Client: This site on RutR, a TetR-family transcriptional regulator from Alphaproteobacteria, mixes oily and aromatic side chains with charged ones. How can a minibinder suit both?

The target sequence is: MLDAWLDPLRDLDPEGEPVAEVLAYVRRKLELSRSFPRESRLFANEVLRGAPHLSEVLGGELARLVEEKAAVLERWMAEGRIARMPAKHLVFSIWALTQHYADFDTQVRAVLGEGHDPFAEAGEFLDTLFRRLLAP

The starting binder is: SIKRMAVIEFGFIIVNFLLDEYGDELSGEEVRRLRKLKNLLEDLENDPGVSLSDFIDEAIDILDYVIDNGKLEQAKFSASMYRSFLRWIKSQ

Computed backbone of the complex, before any changes:
């Protein structure tokens, strides 16, 4: 299993505070993108192009983990502790918005220019974005 | 089997990535062991008689070397991903 890549989602604690848990997950995903950008791009480019059997095997385990955590998110929504939304699409959005900074690092840096820390700035922005999105 | 093919696919992805992106930063012993892993993957791919279980045991030993003795965190991360995958396949 890709434990290092999936551990951030596994670490989502169903007994924790919902907004804090989702924000901690966003931070963990962003940190992986900061620390291992080549590896993030490897999976985006190489697995999709030339590893159909790996993709099928990984997809099954990923789907099971996402189902489990989506059920936790749905429970929190039913309890009124986070805003109602499609739980799996929340997860997909977290992936897309954090991995973007690794997968498109060259473009991000070209747009921002010198004198910026894209991952620190992304961390501040995504914290605000998801706090507003999750507010009940 | 689909598991056998996934092991082969992921193995070549990881080994080629490590050698191509980090080869100049890896020790000579790390490179030698990764090339051995590549040869084992070729054997697994080309010879149906090669035991998947035996391959996994040998591959984990090679990956353990990189994880335990390597200095480059990015290489250790990639090696750890494949090792975790192999352990999971073995547990199925």
């Amino acid at each position: 299993m890709l434990d290092a890549w999936l551990d951030p989602l596994r670490d989502l604690d169903p007994e924790g505070e919902p907004v804090a848990e989702v924000l901690a997950y966003v931070r963990r995903k962003l940190e992986l993108s900061r620390s291992f950008p080549r590896e993030s791009r490897l999976f985006a480019n190489e697995v999709l192009r030339g590893a159909p059997h790996l993709s099928e095997v990984l997809g099954g385990e990923l789907a099971r983990l996402v189902e489990e955590k989506a059920a936790v998110l749905e429970r929190w929504m039913a309890e009124g502790r986070i805003a109602r939304m499609p739980a799996k699409h929340l997860v997909f959005s977290i992936w897309a918005l954090t991995q973007h900074y690794a997968d498109f690092d060259t473009q991000v840096r070209a747009v921002l220019g010198e004198g910026h820390d894209p991952f620190a700035e992304a961390g501040e922005f995504l914290d605000t974005l998801f706090r507003r999105l999750l507010a009940p | 089997s689909i598991k056998r093919m996934a092991v082969i696919e992921f193995g070549f992805i990881i080994v080629n990535f490590l050698l191509d992106e980090y080869g100049d930063e890896l020790s000579g012993e790390e490179v030698r062991r990764l090339r051995k892993l590549k040869n084992l993957l070729e054997d697994l791919e080309n010879d149906p008689g090669v035991s998947l279980s035996d391959f996994i045991d040998e591959a984990i030993d090679i990956l353990d070397y990189v994880i335990d003795n390597g200095k480059l965190e990015q290489a250790k991360f990639s090696a750890s991903m494949y090792r975790s995958f192999l352990r999971w396949i073995k547990s199925q």

Consultant: It meets the site with its first and fourth helices. All the structures and binding effects here are computed predictions, not measurements. Each design modifies the best so far, the incumbent.

Client: What comes of changing the binder's alanine 6 to tyrosine, glutamate 9 to asparagine and tryptophan 88 to arginine?

Consultant: Predicted binding is about the same, so the incumbent stays. Tyr6 trades target Leu54 and Val57 for Pro52 and Glu56, while Asn9 loses the hydrogen bonds to target His53 and Leu54. Arg88 replaces packing on target Val57 and Glu61 with a salt bridge to Glu61. Gains and losses may cancel.

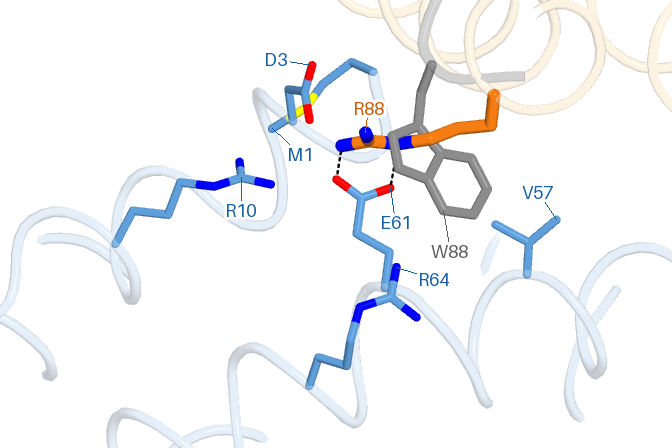
Tryptophan 88 to arginine near target Val57 and Glu61, with the old side chain gray, the new one orange and target residues blue. Dashes in these pictures mark polar contacts in a single prediction; the text goes by what most predictions agree on, which may be fewer bonds.

Client: And phenylalanine 77 to tyrosine?

Consultant: This design is predicted to bind better and becomes the incumbent. The helix 4 ring keeps target Leu32, Phe36 and Glu39 but leaves Ala4 and Trp5. Target Trp5 now meets binder Phe10 and hydrogen-bonds to the backbone of binder Met81. A hydroxyl may suit the ring's partly polar surroundings.

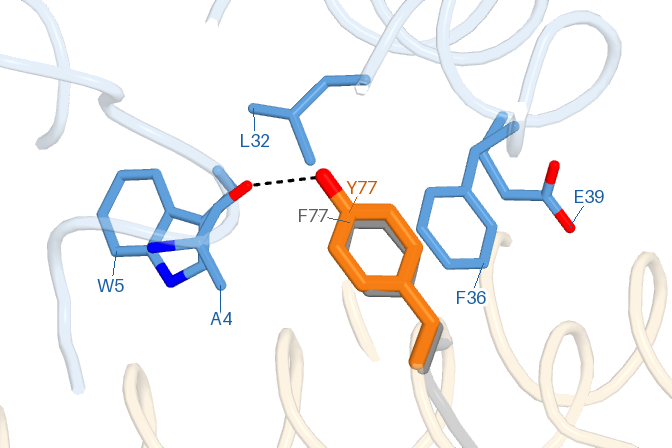
Phenylalanine 77 to tyrosine, with target Trp5, Leu32, Phe36 and Glu39.

Client: What about glutamate 9 to phenylalanine?

Consultant: The modelled interaction gets weaker. On helix 1, Phe9 touches target Ala51 and Leu54 but cannot reproduce glutamate's hydrogen bonds to His53 and the backbone of His53 and Leu54, which probably explains the loss.

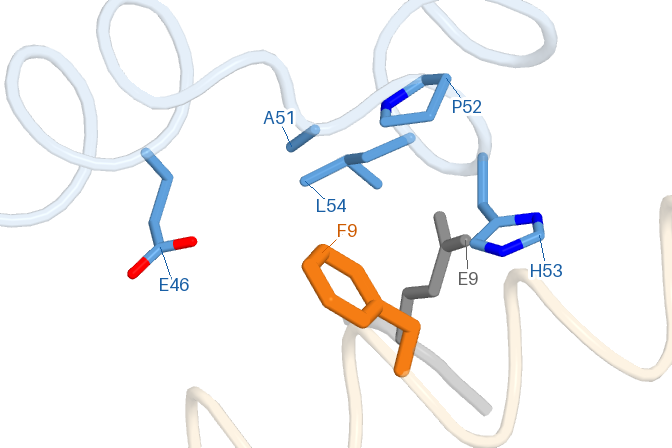
Glutamate 9 to phenylalanine, with target Ala51, His53 and Leu54.

Client: Leucine 18 to isoleucine?

Consultant: The predicted effect is neutral, and leucine stays. Neither side chain makes steady target contact from this helix 1 position.

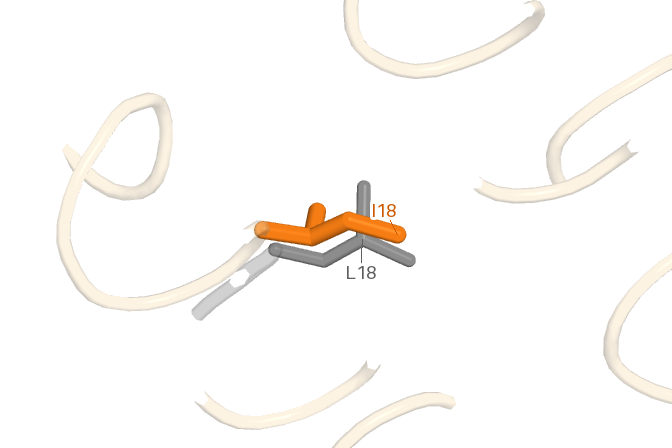
Leucine 18 to isoleucine, with no target residue close enough to draw.

Client: How do glutamate 21 to aspartate and phenylalanine 85 to methionine fare?

Consultant: The pair is predicted to bind worse. Asp21 keeps the salt bridge to target Arg38 but loses its backbone hydrogen bond there. Met85 retains target Val57 and Leu58 while losing Leu54. Either replacement could be responsible.

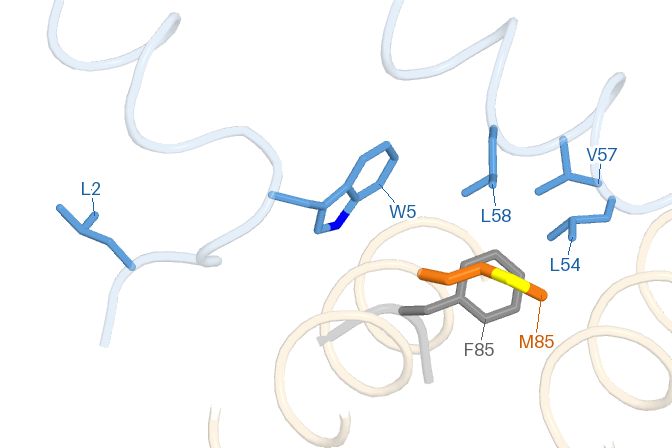
Phenylalanine 85 to methionine, with target Leu54, Val57 and Leu58.

Client: Phenylalanine 17 to histidine, with serine 78 to threonine?

Consultant: The modelled interaction gets stronger, and both carry forward. His17 preserves the ring's contacts with target Arg38, Glu39 and Leu42 and adds a hydrogen bond to Glu39. From helix 4, Thr78 also bonds to that carboxylate, which serine only grazed. Satisfying it from both helices plausibly helps, though neither replacement can be credited alone.

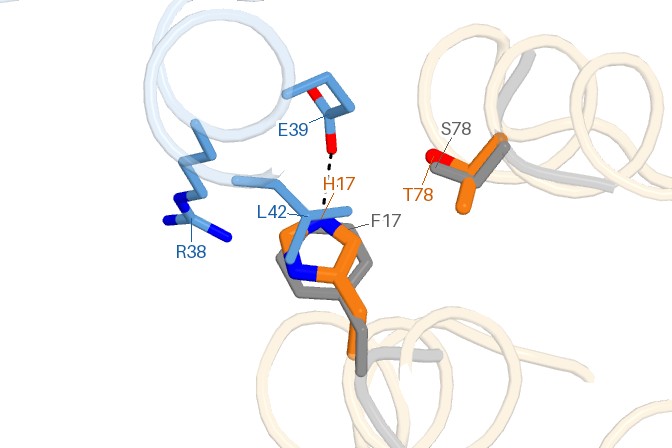
Phenylalanine 17 to histidine and serine 78 to threonine, with target Arg38, Glu39 and Leu42.

Client: Glutamine 74 to serine and serine 84 to aspartate?

Consultant: Predicted binding hardly moves, so neither is kept. On helix 4, Ser74 loosens glutamine's contact with target Phe36, and Asp84, like serine, only brushes the start of the target chain.

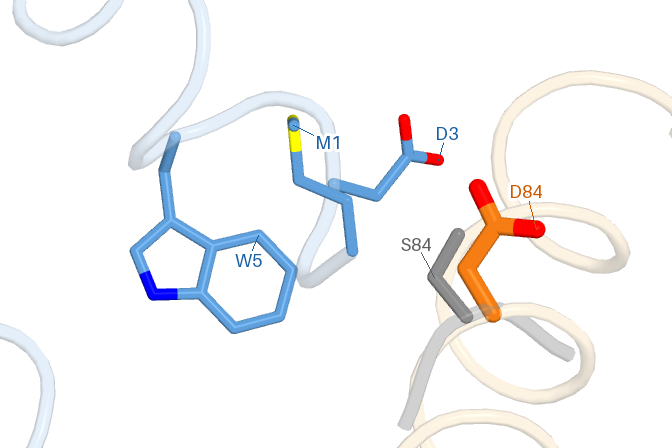
Serine 84 to aspartate, with target Met1, Asp3 and Trp5.

Client: What about phenylalanine 10 to leucine, histidine 17 to tryptophan and serine 84 to tyrosine?

Consultant: That design is predicted to bind more weakly. Leu10 loses target Trp5, and Trp17 loses the hydrogen bond to target Glu39. Tyr84 gains packing on target Asp3, Ala4 and Leu6 and a bond to Arg10, apparently without compensating.

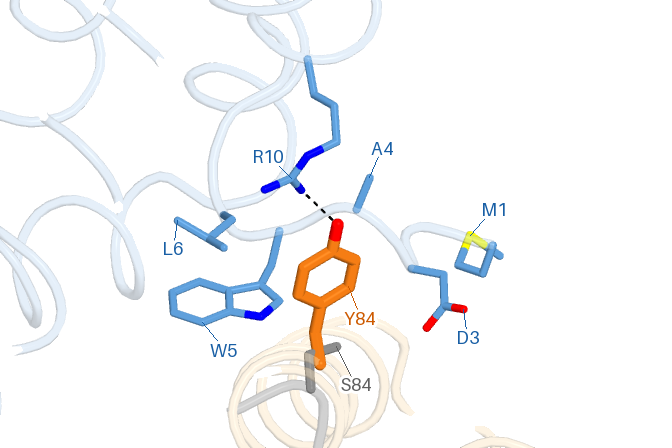
Serine 84 to tyrosine, with target Asp3, Ala4, Leu6 and Arg10.

Client: Isoleucine 13 to tyrosine?

Consultant: The predicted effect is strongly negative. Ile13, midway along helix 1, rests against target Leu42 and Glu46. Tyrosine may be too bulky there, but the complex cannot be modelled reliably, so its contacts are unknown.

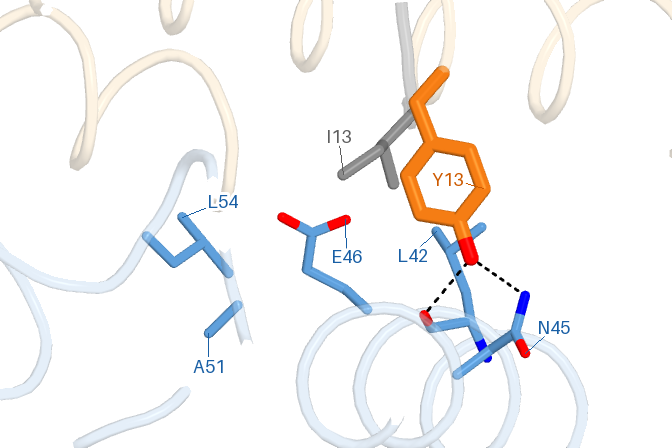
Isoleucine 13 to tyrosine, with target Leu42 and Glu46.

Client: Isoleucine 2 to tyrosine, isoleucine 13 to asparagine and tyrosine 22 to glutamine?

Consultant: This design is predicted to bind far worse, and its placement is uncertain. In the incumbent, Ile2 touches target His53, Ile13 covers target Leu42, and Tyr22 bonds to target Glu39. Both replacements at 13 fit a need for a compact hydrophobic residue, although the other changes could contribute here.

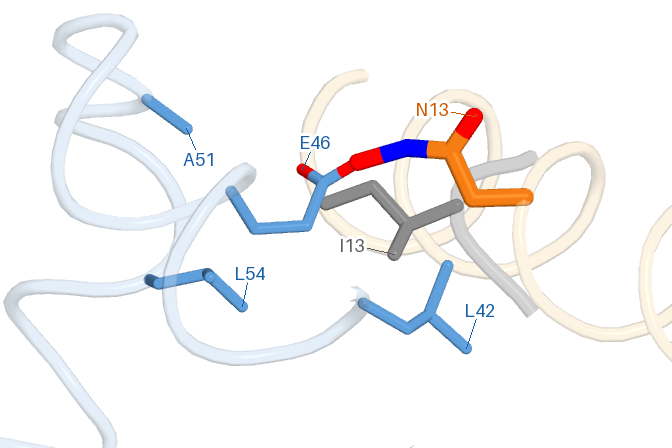
Isoleucine 13 to asparagine, with target Leu42 and Glu46.

Client: How about isoleucine 14 to phenylalanine with serine 84 to leucine?

Consultant: The modelled interaction gets much weaker. Where the old residues made little contact, Phe14 reaches target Leu42 and Leu84 reaches target Trp5 and Leu6. Binder Phe10 loses Trp5, however, so new packing may displace better packing. The contacts do not clearly explain so large a drop.

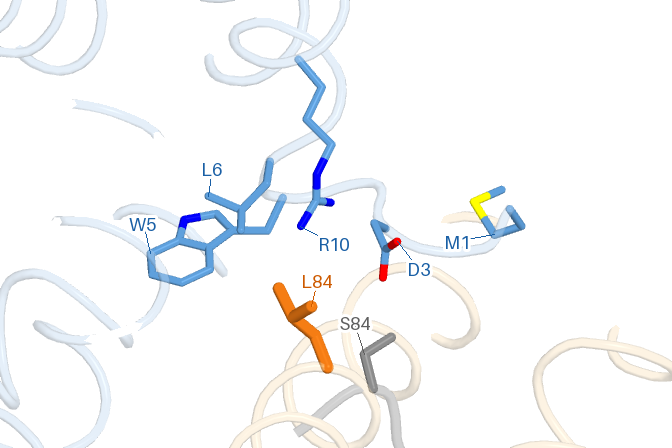
Serine 84 to leucine, with target Trp5 and Leu6.

Client: Isoleucine 14 to methionine, tyrosine 77 to lysine and serine 84 to asparagine?

Consultant: The predicted effect is negative. Lys77 keeps target Phe36 but gives up Leu32 and Glu39, while Met14 and Asn84 scarcely reach the target. Losing the ring's broad face is a plausible cause, though not an isolated one.

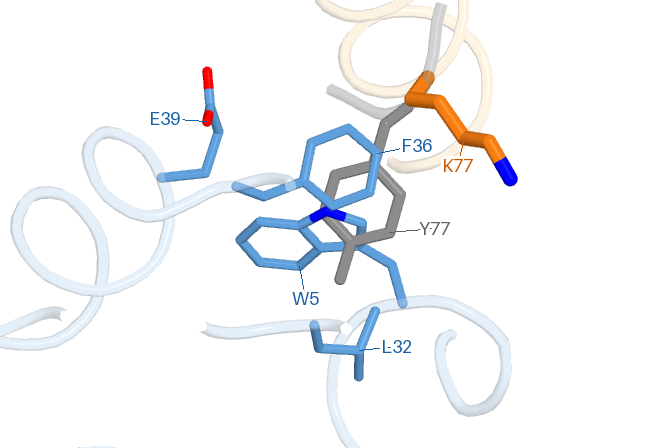
Tyrosine 77 to lysine, with target Leu32, Phe36 and Glu39.

Client: Glutamate 9 to proline, glutamate 21 to glycine and methionine 81 to serine?

Consultant: The result is predicted to bind far more weakly. Pro9 loses the hydrogen bonds around target His53, Gly21 the salt bridge to target Arg38, and Ser81 the packing on target Trp5. Proline and glycine may also destabilize helix 1.

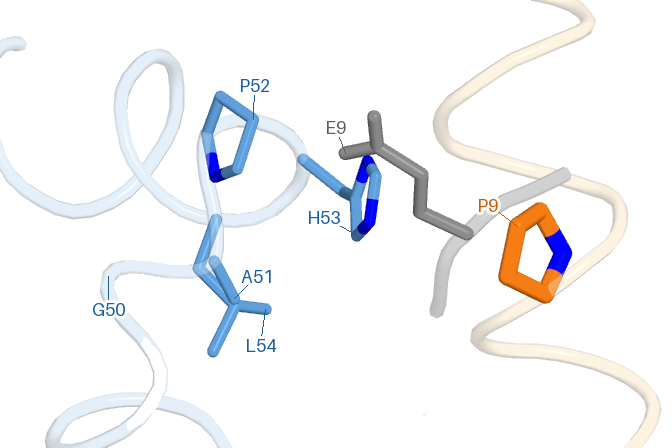
Glutamate 9 to proline, with target Ala51, His53 and Leu54.

Client: Serine 51 to aspartate?

Consultant: The modelled interaction is essentially unchanged, and the incumbent stands. This binder loop position has no lasting target contact with either residue.

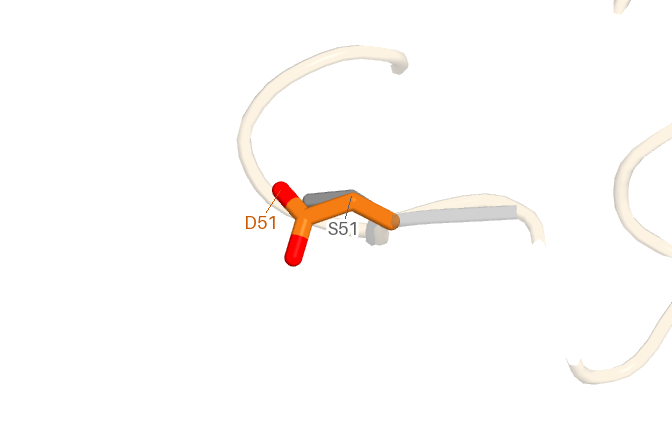
Serine 51 to aspartate, with no target residue close enough to draw.

Client: What about glutamine 74 to serine, serine 84 to aspartate and phenylalanine 85 to tyrosine?

Consultant: This design is predicted to bind more tightly, and all three enter the incumbent. Tyr85 keeps target Val57 and trades Leu54 and Leu58 for a hydrogen bond to the His53 backbone. Asp84 now touches target Leu2 and bonds to the backbone of Asp3 and Ala4, where a helix begins and a carboxylate can accept free amide hydrogens. Ser74 makes only glancing contact. The other two replacements were neutral as a pair, so Tyr85 appears to make the difference in this background, perhaps by helping to seat Asp84.

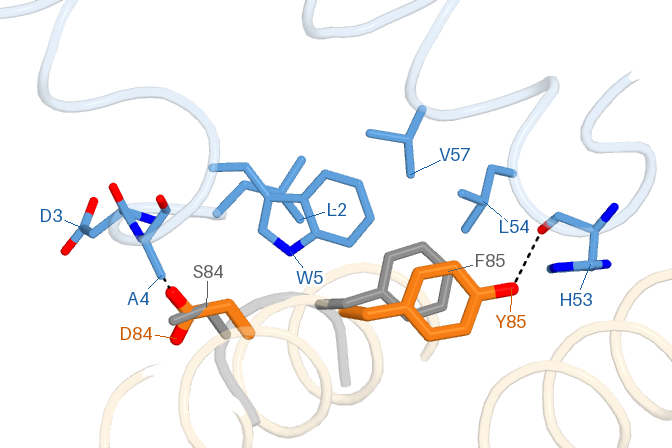
Phenylalanine 85 to tyrosine and serine 84 to aspartate, with target Asp3, Ala4, His53 and Val57.

Client: Phenylalanine 10 to asparagine?

Consultant: Predicted binding is far worse. Phe10 lies among target Trp5, Phe43, His53 and Leu54, a largely aromatic patch that a small amide probably cannot fill. No dependable arrangement emerges for the new complex.

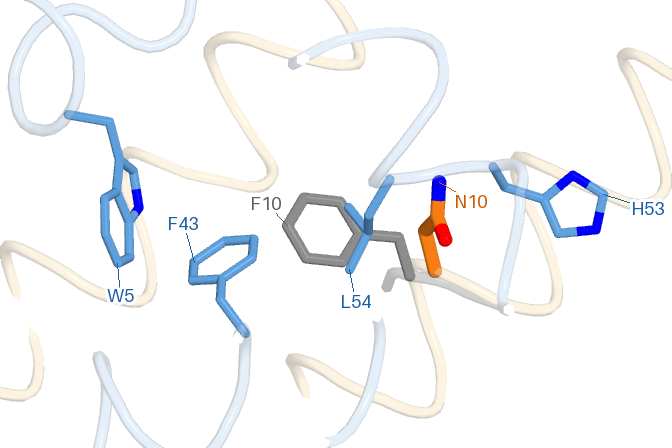
Phenylalanine 10 to asparagine, with target Trp5, Phe43, His53 and Leu54.

Client: Tyrosine 22 to arginine and aspartate 84 to glutamate?

Consultant: The predicted effect is large and negative. Arg22 replaces tyrosine's hydrogen bond to target Glu39 with a salt bridge, but brings positive charge close to target Arg38. The binder also loses Glu21's salt bridge and Thr78's hydrogen bond. The longer Glu84 bonds to the target backbone at Met1 instead of Asp3 and Ala4. Repulsion and altered reach could both matter.

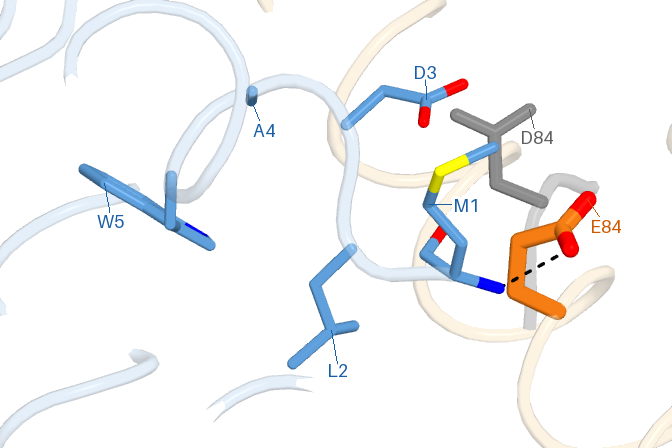
Aspartate 84 to glutamate, with target Met1, Asp3 and Ala4.

Client: Which design is best overall?

Consultant: The one carrying His17, Ser74, Tyr77, Thr78, Asp84 and Tyr85. It is predicted to bind far better than the start, with a confidently modelled interface.

Its sequence is: SIKRMAVIEFGFIIVNHLLDEYGDELSGEEVRRLRKLKNLLEDLENDPGVSLSDFIDEAIDILDYVIDNGKLESAKYTASMYRDYLRWIKSQ

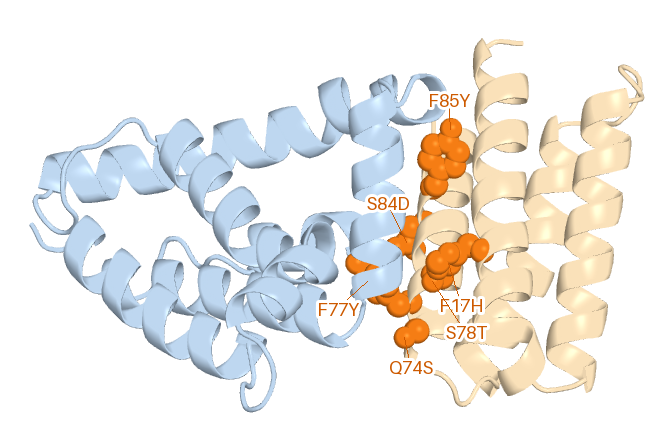
The final complex, with the target pale blue, the binder pale orange and side chains that differ from the start as orange spheres.

Client: So what does this target want from a binder?

Consultant: The predictions favor a hydrophobic centre bordered by well-placed hydrogen bonds. The clearest central preferences are aromatic Phe10, against target Trp5, Phe43 and Leu54, and compact Ile13, against target Leu42. Tyr77 covers target Leu32 and Phe36, while binder Met81 and Trp88 add packing.

Around that centre, they favor neutral hydrogen-bond donors at binder positions 17, 22 and 78 for target Glu39, and glutamate at 21 for target Arg38. Asp84 and Tyr85 together engage the target backbone. Much of this evidence comes from combined replacements. Glutamate is also preferred to phenylalanine at 9, although in the final design it only packs against target His53.

They argue against a small polar residue at 10 or a bulky ring at 13 and, less directly, against positive charge beside target Arg38, helix breakers in helix 1, and added bulk at 14 or 84.